Client: The target is the Fe-S cluster assembly protein HesB from Chloroflexota: MSIEVTDNAKMELLKTLERLSLEDGQYLRLTTPPSWTGPGDFGIVLDTEQDFDTKIEFNEQVVLLINEQLLSQYEKVIFDFKETPEGLSFALDIY

The starting nanobody, numbered sequentially, is: QVQLVESGGGLVQAGGSLRLSCAASGSIYSNNIMGWYRQAPGKERELVAAISTGGSTYYADSVKGRFTISRDNAKNTVYLQMNSLKPEDTAVYYCNFRGYSDDLVLRVSIHYWGKGTPVTVSS

Backbone model:
Amino acid sequence: MSIEVTDNAKMELLKTLERLSLEDGQYLRLTTPPSWTGPGDFGIVLDTEQDFDTKIEFNEQVVLLINEQLLSQYEKVIFDFKETPEGLSFALDIY
Amino acid sequence: QVQLVESGGGLVQAGGSLRLSCAASGSIYSNNIMGWYRQAPGKERELVAAISTGGSTYYADSVKGRFTISRDNAKNTVYLQMNSLKPEDTAVYYCNFRGYSDDLVLRVSIHYWGKGTPVTVSS
């Protein structure tokens, strides 16, 4: 187990899902290369559920998918929603 | 996949100087912010200084005029020159690398942390 998704992040993800009005079967996914094609090591994409996904839930709703392969790559990662020097934001802290 | 390696910490007498270095390697974001946080025993981690790839800097009020942050973009290395050190500067100093994902759906701030380098300032 290598990633923690805080309650603050789960709450804000739920609010985000309400705003996005996703179609049935679509979820937010935390991903890494090669599936992530943007800059850096991490991104959030829309995707369908896949084998070996861990479902992160808040209030009995799935708010985020994380594949087990991603979980195995890191010793400690915290996904939060918090004050940063640039303002209030989703943040991944990678130790 | 960003790894951070700090160096330059140690024991120094009040009024002395130290220079911290932090080298970043791996999947480097083209626009990023590197900097230093510190944490004294029993206190929360605090931002000390930060510098963007474009050269914009930030300093905590407690260190302005005494500390200077700089970076070498070709080496992805940030430096903290700490002058006129005081016992209250005693802490573990952590290198921090910040970037952002492209916002296809959500913007996420990505923070990489070093393991820390201890600094002790004796009176």

Consultant: Every effect on binding I describe, like every structure, is a computed prediction rather than a laboratory measurement.

Client: Might the nanobody mutant with Tyr29→Asp and Tyr112→Arg be expected to bind more poorly?

Consultant: Yes, poorer binding is expected. Originally, the binder's Tyr29 in CDR1 and Tyr112 in CDR3 both hydrogen-bond to target Asp41, and Tyr112 also rests against target Ile94. The mutant cannot be placed reliably, so its contacts are unknown, and the starting design stays.

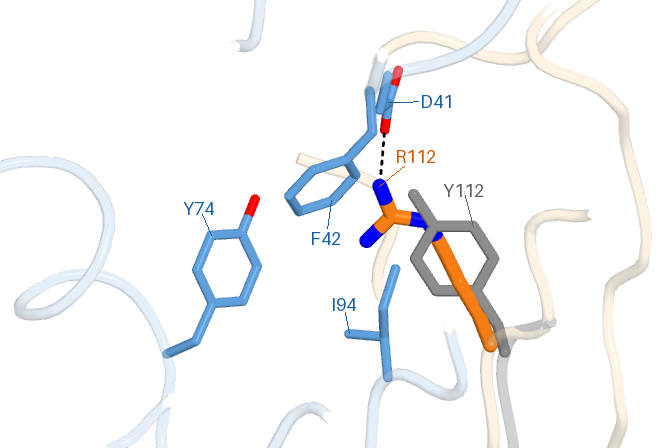
Tyr112→Arg is shown with the old side chain gray, the new one orange, and target residues, including Asp41 and Ile94, blue. Throughout, dashed lines are the polar contacts of just the one model drawn; the discussion ignores those that don't recur across predictions.

Client: His111→Asn: keep or toss?

Consultant: Keep; predicted binding improves greatly. This CDR3 position retains its backbone pairing with target strand residues Leu92 and Ile94. Asparagine gives up contact with target Thr84 but adds a hydrogen bond to Leu92's backbone, suggesting that a compact amide suits this strand edge.

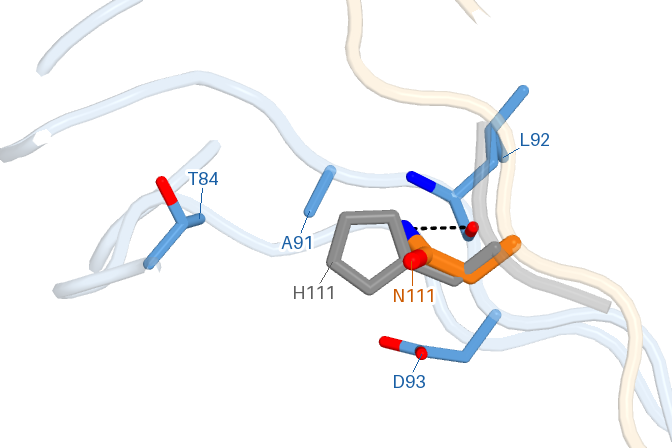
His111→Asn is shown with target Thr84, Leu92 and Asp93.

Client: Is Tyr100→Pro predicted to be a gain-of-affinity mutation?

Consultant: No, it should reduce affinity sharply. Binder Tyr100 hydrogen-bonds to Glu86 in a target loop, while the mutant has no dependable placement. Proline cannot make that bond, and its rigid ring may also distort CDR3.

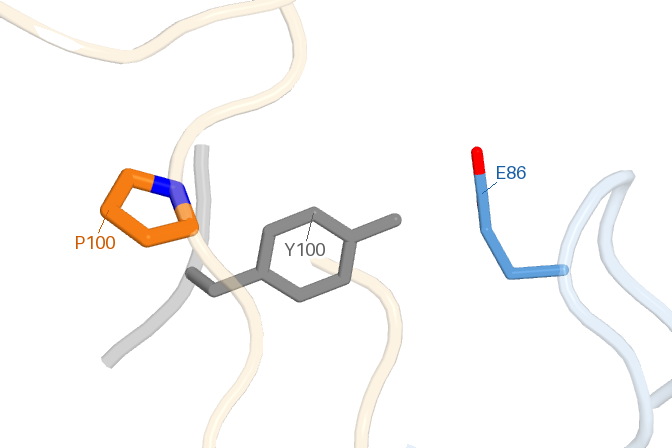
Tyr100→Pro is overlaid on the earlier design's pose beside target Glu86.

Client: What is the impact of Gly99→Val with Val108→Ile?

Consultant: Predicted binding strength increases greatly, making this the best design so far. Binder Val99 meets target Pro39, where glycine had no lasting contact. Binder Ile108 keeps the target's Phe79 and Phe90 while trading Ala91 and Leu92 for Ile44. Both plausibly fill hydrophobic space, though their contributions cannot be separated.

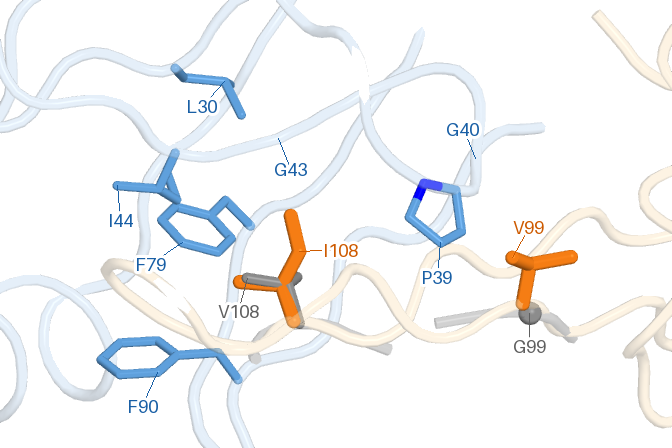
Gly99→Val and Val108→Ile appear with target Pro39, Ile44, Phe79 and Phe90.

Client: Would Val99→Phe be a step backward?

Consultant: Yes, modelled binding worsens. Contact shifts from target Pro39 to Gly40, and binder Ser101 loses touch with target Trp36. The aromatic ring may be too bulky beside this target loop.

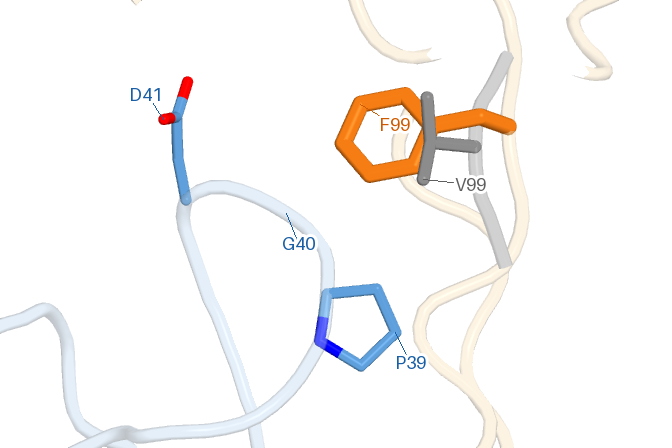
Val99→Phe is shown with target Pro39, Gly40 and Asp41.

Client: Might Ile110→Lys with Tyr112→Arg be expected to weaken binding?

Consultant: Yes, much poorer binding is expected. Binder Ile110 and Tyr112 lie against target Phe42 and Ile94, respectively. Charged replacements probably suit those greasy partners badly, but no trustworthy arrangement emerges to confirm it.

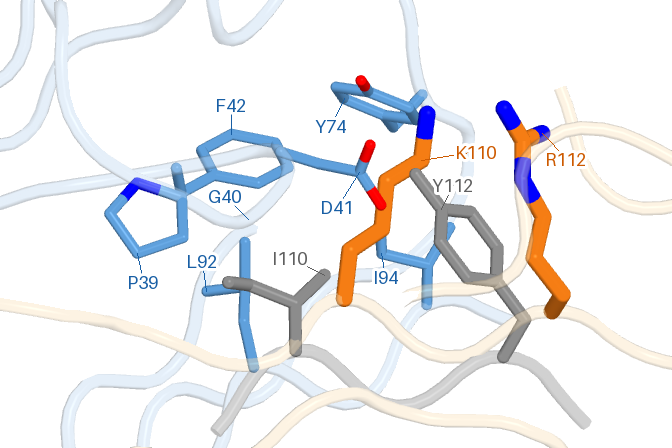
Ile110→Lys and Tyr112→Arg appear with target Asp41, Phe42 and Ile94.

Client: Tyr100→Ile, Asp103→Ser and Ser109→Val: keep or toss?

Consultant: Keep all three; computed binding improves. Binder Ile100 still touches target Glu86, so tyrosine's hydrogen bond seems dispensable here. Unlike the uninvolved aspartate, binder Ser103 meets target Trp36 and bonds to Ile44's backbone. Binder Val109 preserves the pairing with target Phe90 and Leu92, while binder Ser101 gains bonds to the backbone of target Pro39 and Phe42. The credit belongs to the set.

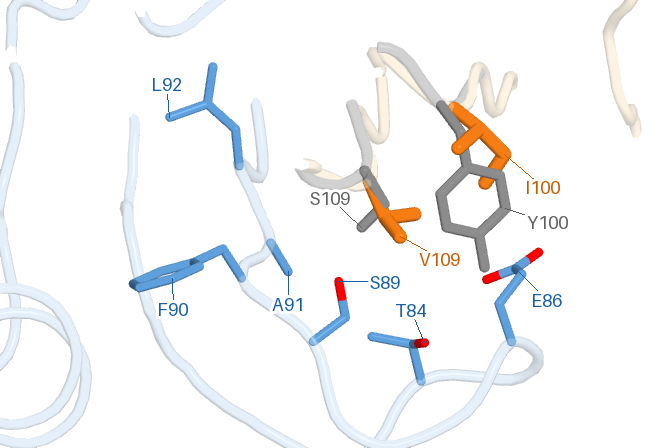
Ser109→Val and Tyr100→Ile appear with target Glu86, Phe90 and Leu92.

Client: Does Tyr29→Ala bring a predicted gain in affinity?

Consultant: No, affinity should be about unchanged. Binder Tyr29 now leans on target Pro39, whereas alanine only grazes target Gly40. The ring apparently contributes little at this stage, though tyrosine stays.

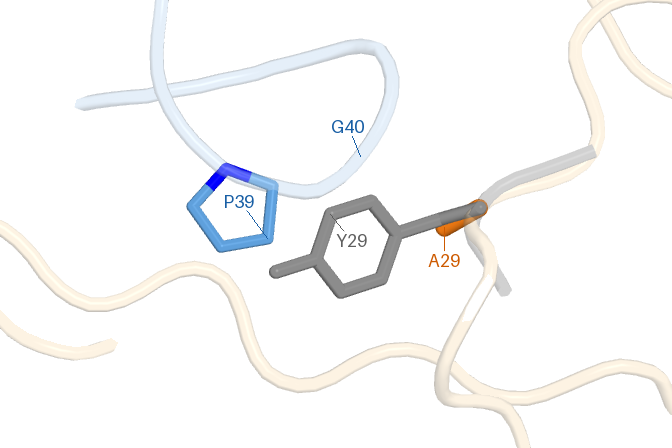
Tyr29→Ala is shown with target Pro39 and Gly40.

Client: How do Tyr29→Phe and Val99→Pro affect binding?

Consultant: Predicted binding strength falls steeply. Binder Phe29 shifts from target Pro39 to Gly40 and Asp41. Binder Pro99 also leaves Pro39, merely brushing Gly40, and neighbouring binder Ile100 loses target Glu86. Since position 29 tolerates alanine, proline is the likelier cause, though that is an inference.

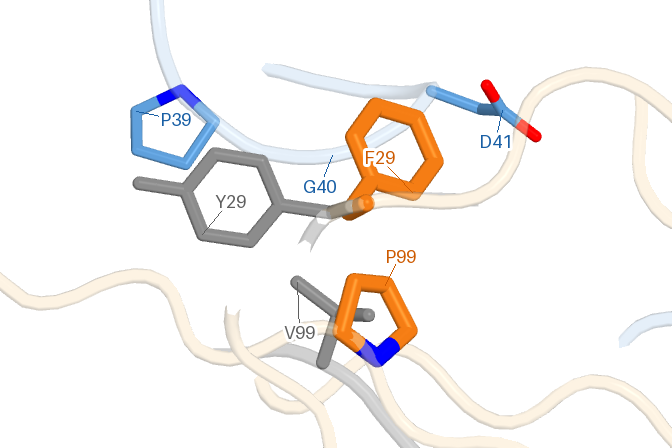
Tyr29→Phe and Val99→Pro appear with target Pro39, Gly40 and Asp41.

Client: Would Tyr29→Phe, Leu106→Asn and Asn111→Arg set the binder back?

Consultant: Yes, modelled binding worsens greatly. Binder Phe29 keeps target Pro39 and adds Gly40. Binder Asn106 hydrogen-bonds to target Thr16 but puts a polar group against leucine's hydrophobic partners, target Ile44 and Phe90. Binder Arg111 turns a hydrogen bond with target Asp93 into a salt bridge, yet approaches the target's positive Lys82. Either mismatch could matter.

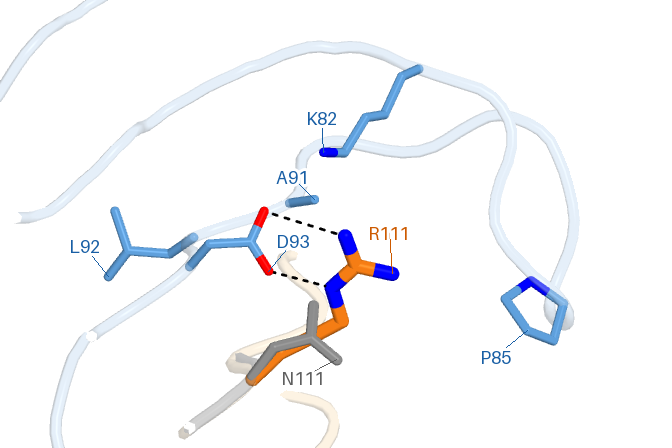
Asn111→Arg is shown with target Lys82 and Asp93.

Client: Might Ile33→Thr, Ser101→Ala and Leu106→Ile be expected to give poorer binding?

Consultant: No; predicted binding is similar, and none is carried forward. In CDR1, Thr33 loses a faint contact with target Glu86. Binder Ala101 exchanges serine's hydrogen bonds for contact with target Trp36, while binder Ile106 keeps leucine's partners and adds target Leu28. Gains and losses may cancel.

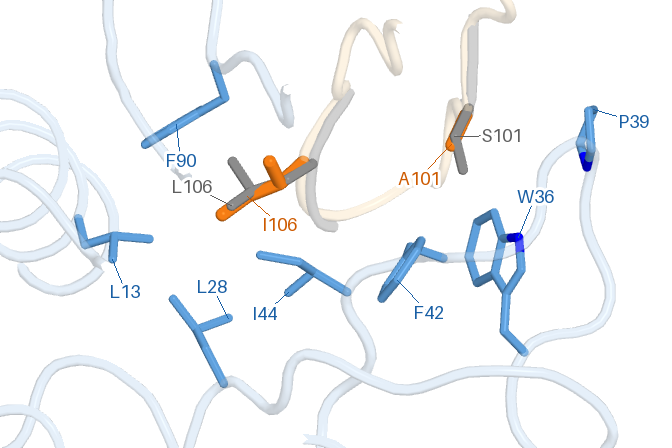
Leu106→Ile and Ser101→Ala appear with target Leu28, Trp36, Ile44 and Phe90.

Client: Arg98→Gly, Asn111→Asp and Tyr112→Arg: keep or toss?

Consultant: Toss; binding is predicted to be far worse. Binder Gly98 loses arginine's salt bridge to target Glu86, and binder Asp111 brings negative charge beside target Asp93. Binder Arg112 forms a salt bridge with target Asp41, but that does not rescue the combination. Any of the three may contribute.

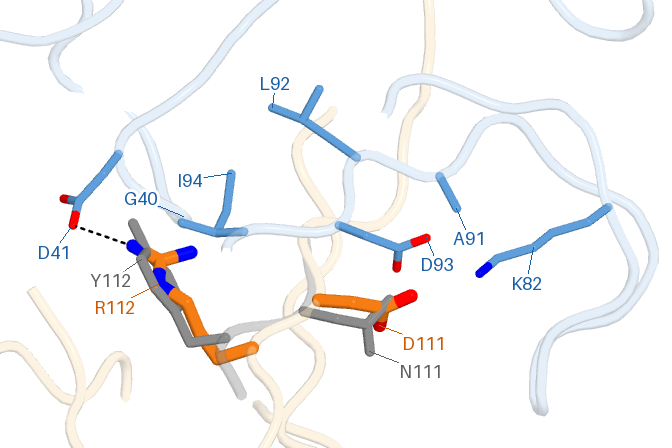
Asn111→Asp and Tyr112→Arg appear with target Asp41, Asp93 and Ile94.

Client: Is Asp102→Glu with Ile108→His expected to raise affinity?

Consultant: No, computed affinity drops. Binder residue 102 only skims target Trp36 either way. Binder His108 bonds to target Phe42's backbone and keeps Phe90, but loses isoleucine's contact with target Phe79. This aromatic patch may prefer a nonpolar side chain.

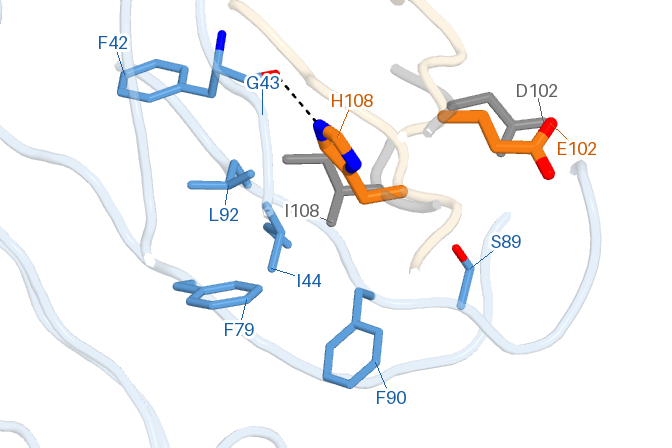
Ile108→His and Asp102→Glu appear with target Phe42, Phe79 and Phe90.

Client: What is the effect of Ile100→Pro, Arg107→Gly and Tyr112→Asn?

Consultant: Expected binding strength decreases sharply. Beforehand, binder Ile100 touches target Glu86, binder Arg107 scarcely reaches target Ser89 and Phe90, and binder Tyr112 engages target Asp41 and Ile94. The mutant's position is too uncertain to read contacts from; altered loop shape and the missing aromatic ring are possible causes.

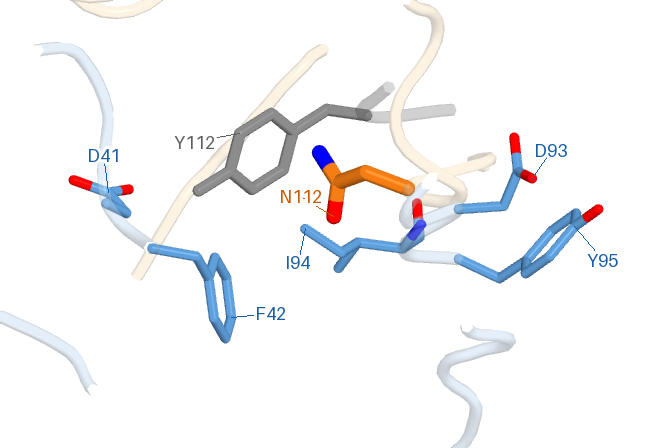
Tyr112→Asn is overlaid on the earlier design's pose beside target Asp41 and Ile94.

Client: Would Ser103→Val, Val105→Pro and Leu106→Pro be a step backward?

Consultant: Yes, a large one in predicted binding. Binder Val103 meets target Pro39 instead of Trp36 and loses the bond to Ile44. Binder Pro105 lets go of target Leu46, although binder Pro106 keeps leucine's partners. Consecutive prolines may constrain CDR3 unfavorably.

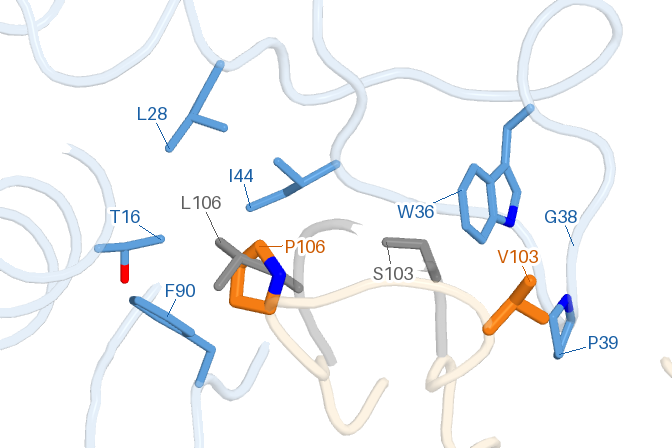
Leu106→Pro and Ser103→Val appear with target Trp36, Pro39, Ile44 and Phe90.

Client: Might the mutant with Arg98→Tyr and Asn111→Arg be expected to bind more poorly?

Consultant: Yes, poorer binding is expected. Binder Tyr98 replaces the salt bridge to target Glu86 with a hydrogen bond. Binder Arg111 again pairs with target Asp93 while nearing Lys82. Weaker attraction, added repulsion or both could be responsible.

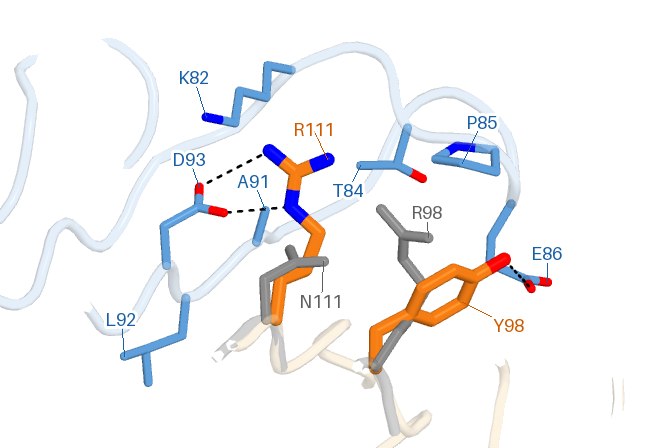
Asn111→Arg and Arg98→Tyr appear with target Lys82, Glu86 and Asp93.

Client: Which design is best overall?

Consultant: The one carrying Gly99→Val, Tyr100→Ile, Asp103→Ser, Val108→Ile, Ser109→Val and His111→Asn. It has a confidently modelled interface and is predicted to bind far better than the start: QVQLVESGGGLVQAGGSLRLSCAASGSIYSNNIMGWYRQAPGKERELVAAISTGGSTYYADSVKGRFTISRDNAKNTVYLQMNSLKPEDTAVYYCNFRVISDSLVLRIVINYWGKGTPVTVSS

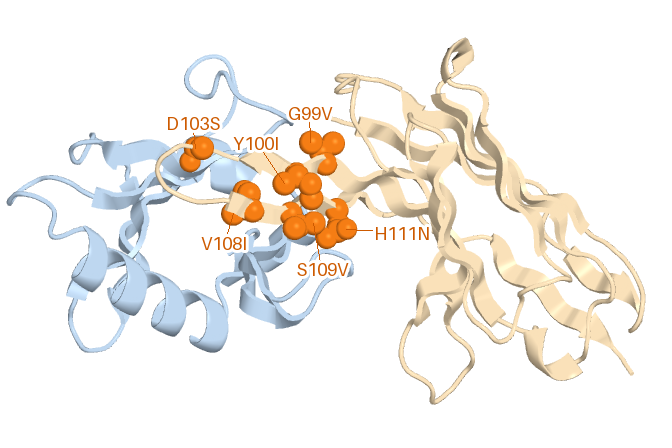
The final complex shows the target in pale blue and the binder in pale orange, with side chains that differ from the start as orange spheres.

Client: What does this target want from a binder?

Consultant: The predictions favor a CDR3-led interface, with the backbone of binder residues 109, 111 and 113 pairing along the target strand from Phe90 to Ile94. A compact, neutral asparagine at 111 is the only improvement isolated to one mutation.

They also favor aliphatic binder side chains: valine at 99 against target Pro39, leucine or isoleucine at 106 against target Ile44 and Phe90, and isoleucines at 108 and 110 among the target's phenylalanines. Around these, the preferred design matches binder Arg98 with target Glu86, binder Tyr112 with target Asp41, and binder Ser103 with the target backbone. Binder position 29 looks more forgiving.

They disfavor phenylalanine at 99 and proline at 100. Combined mutations also argue, less directly, against proline at 99, 105 or 106, polar groups at 106 or 108, charges at 110 through 112, and giving up binder Arg98.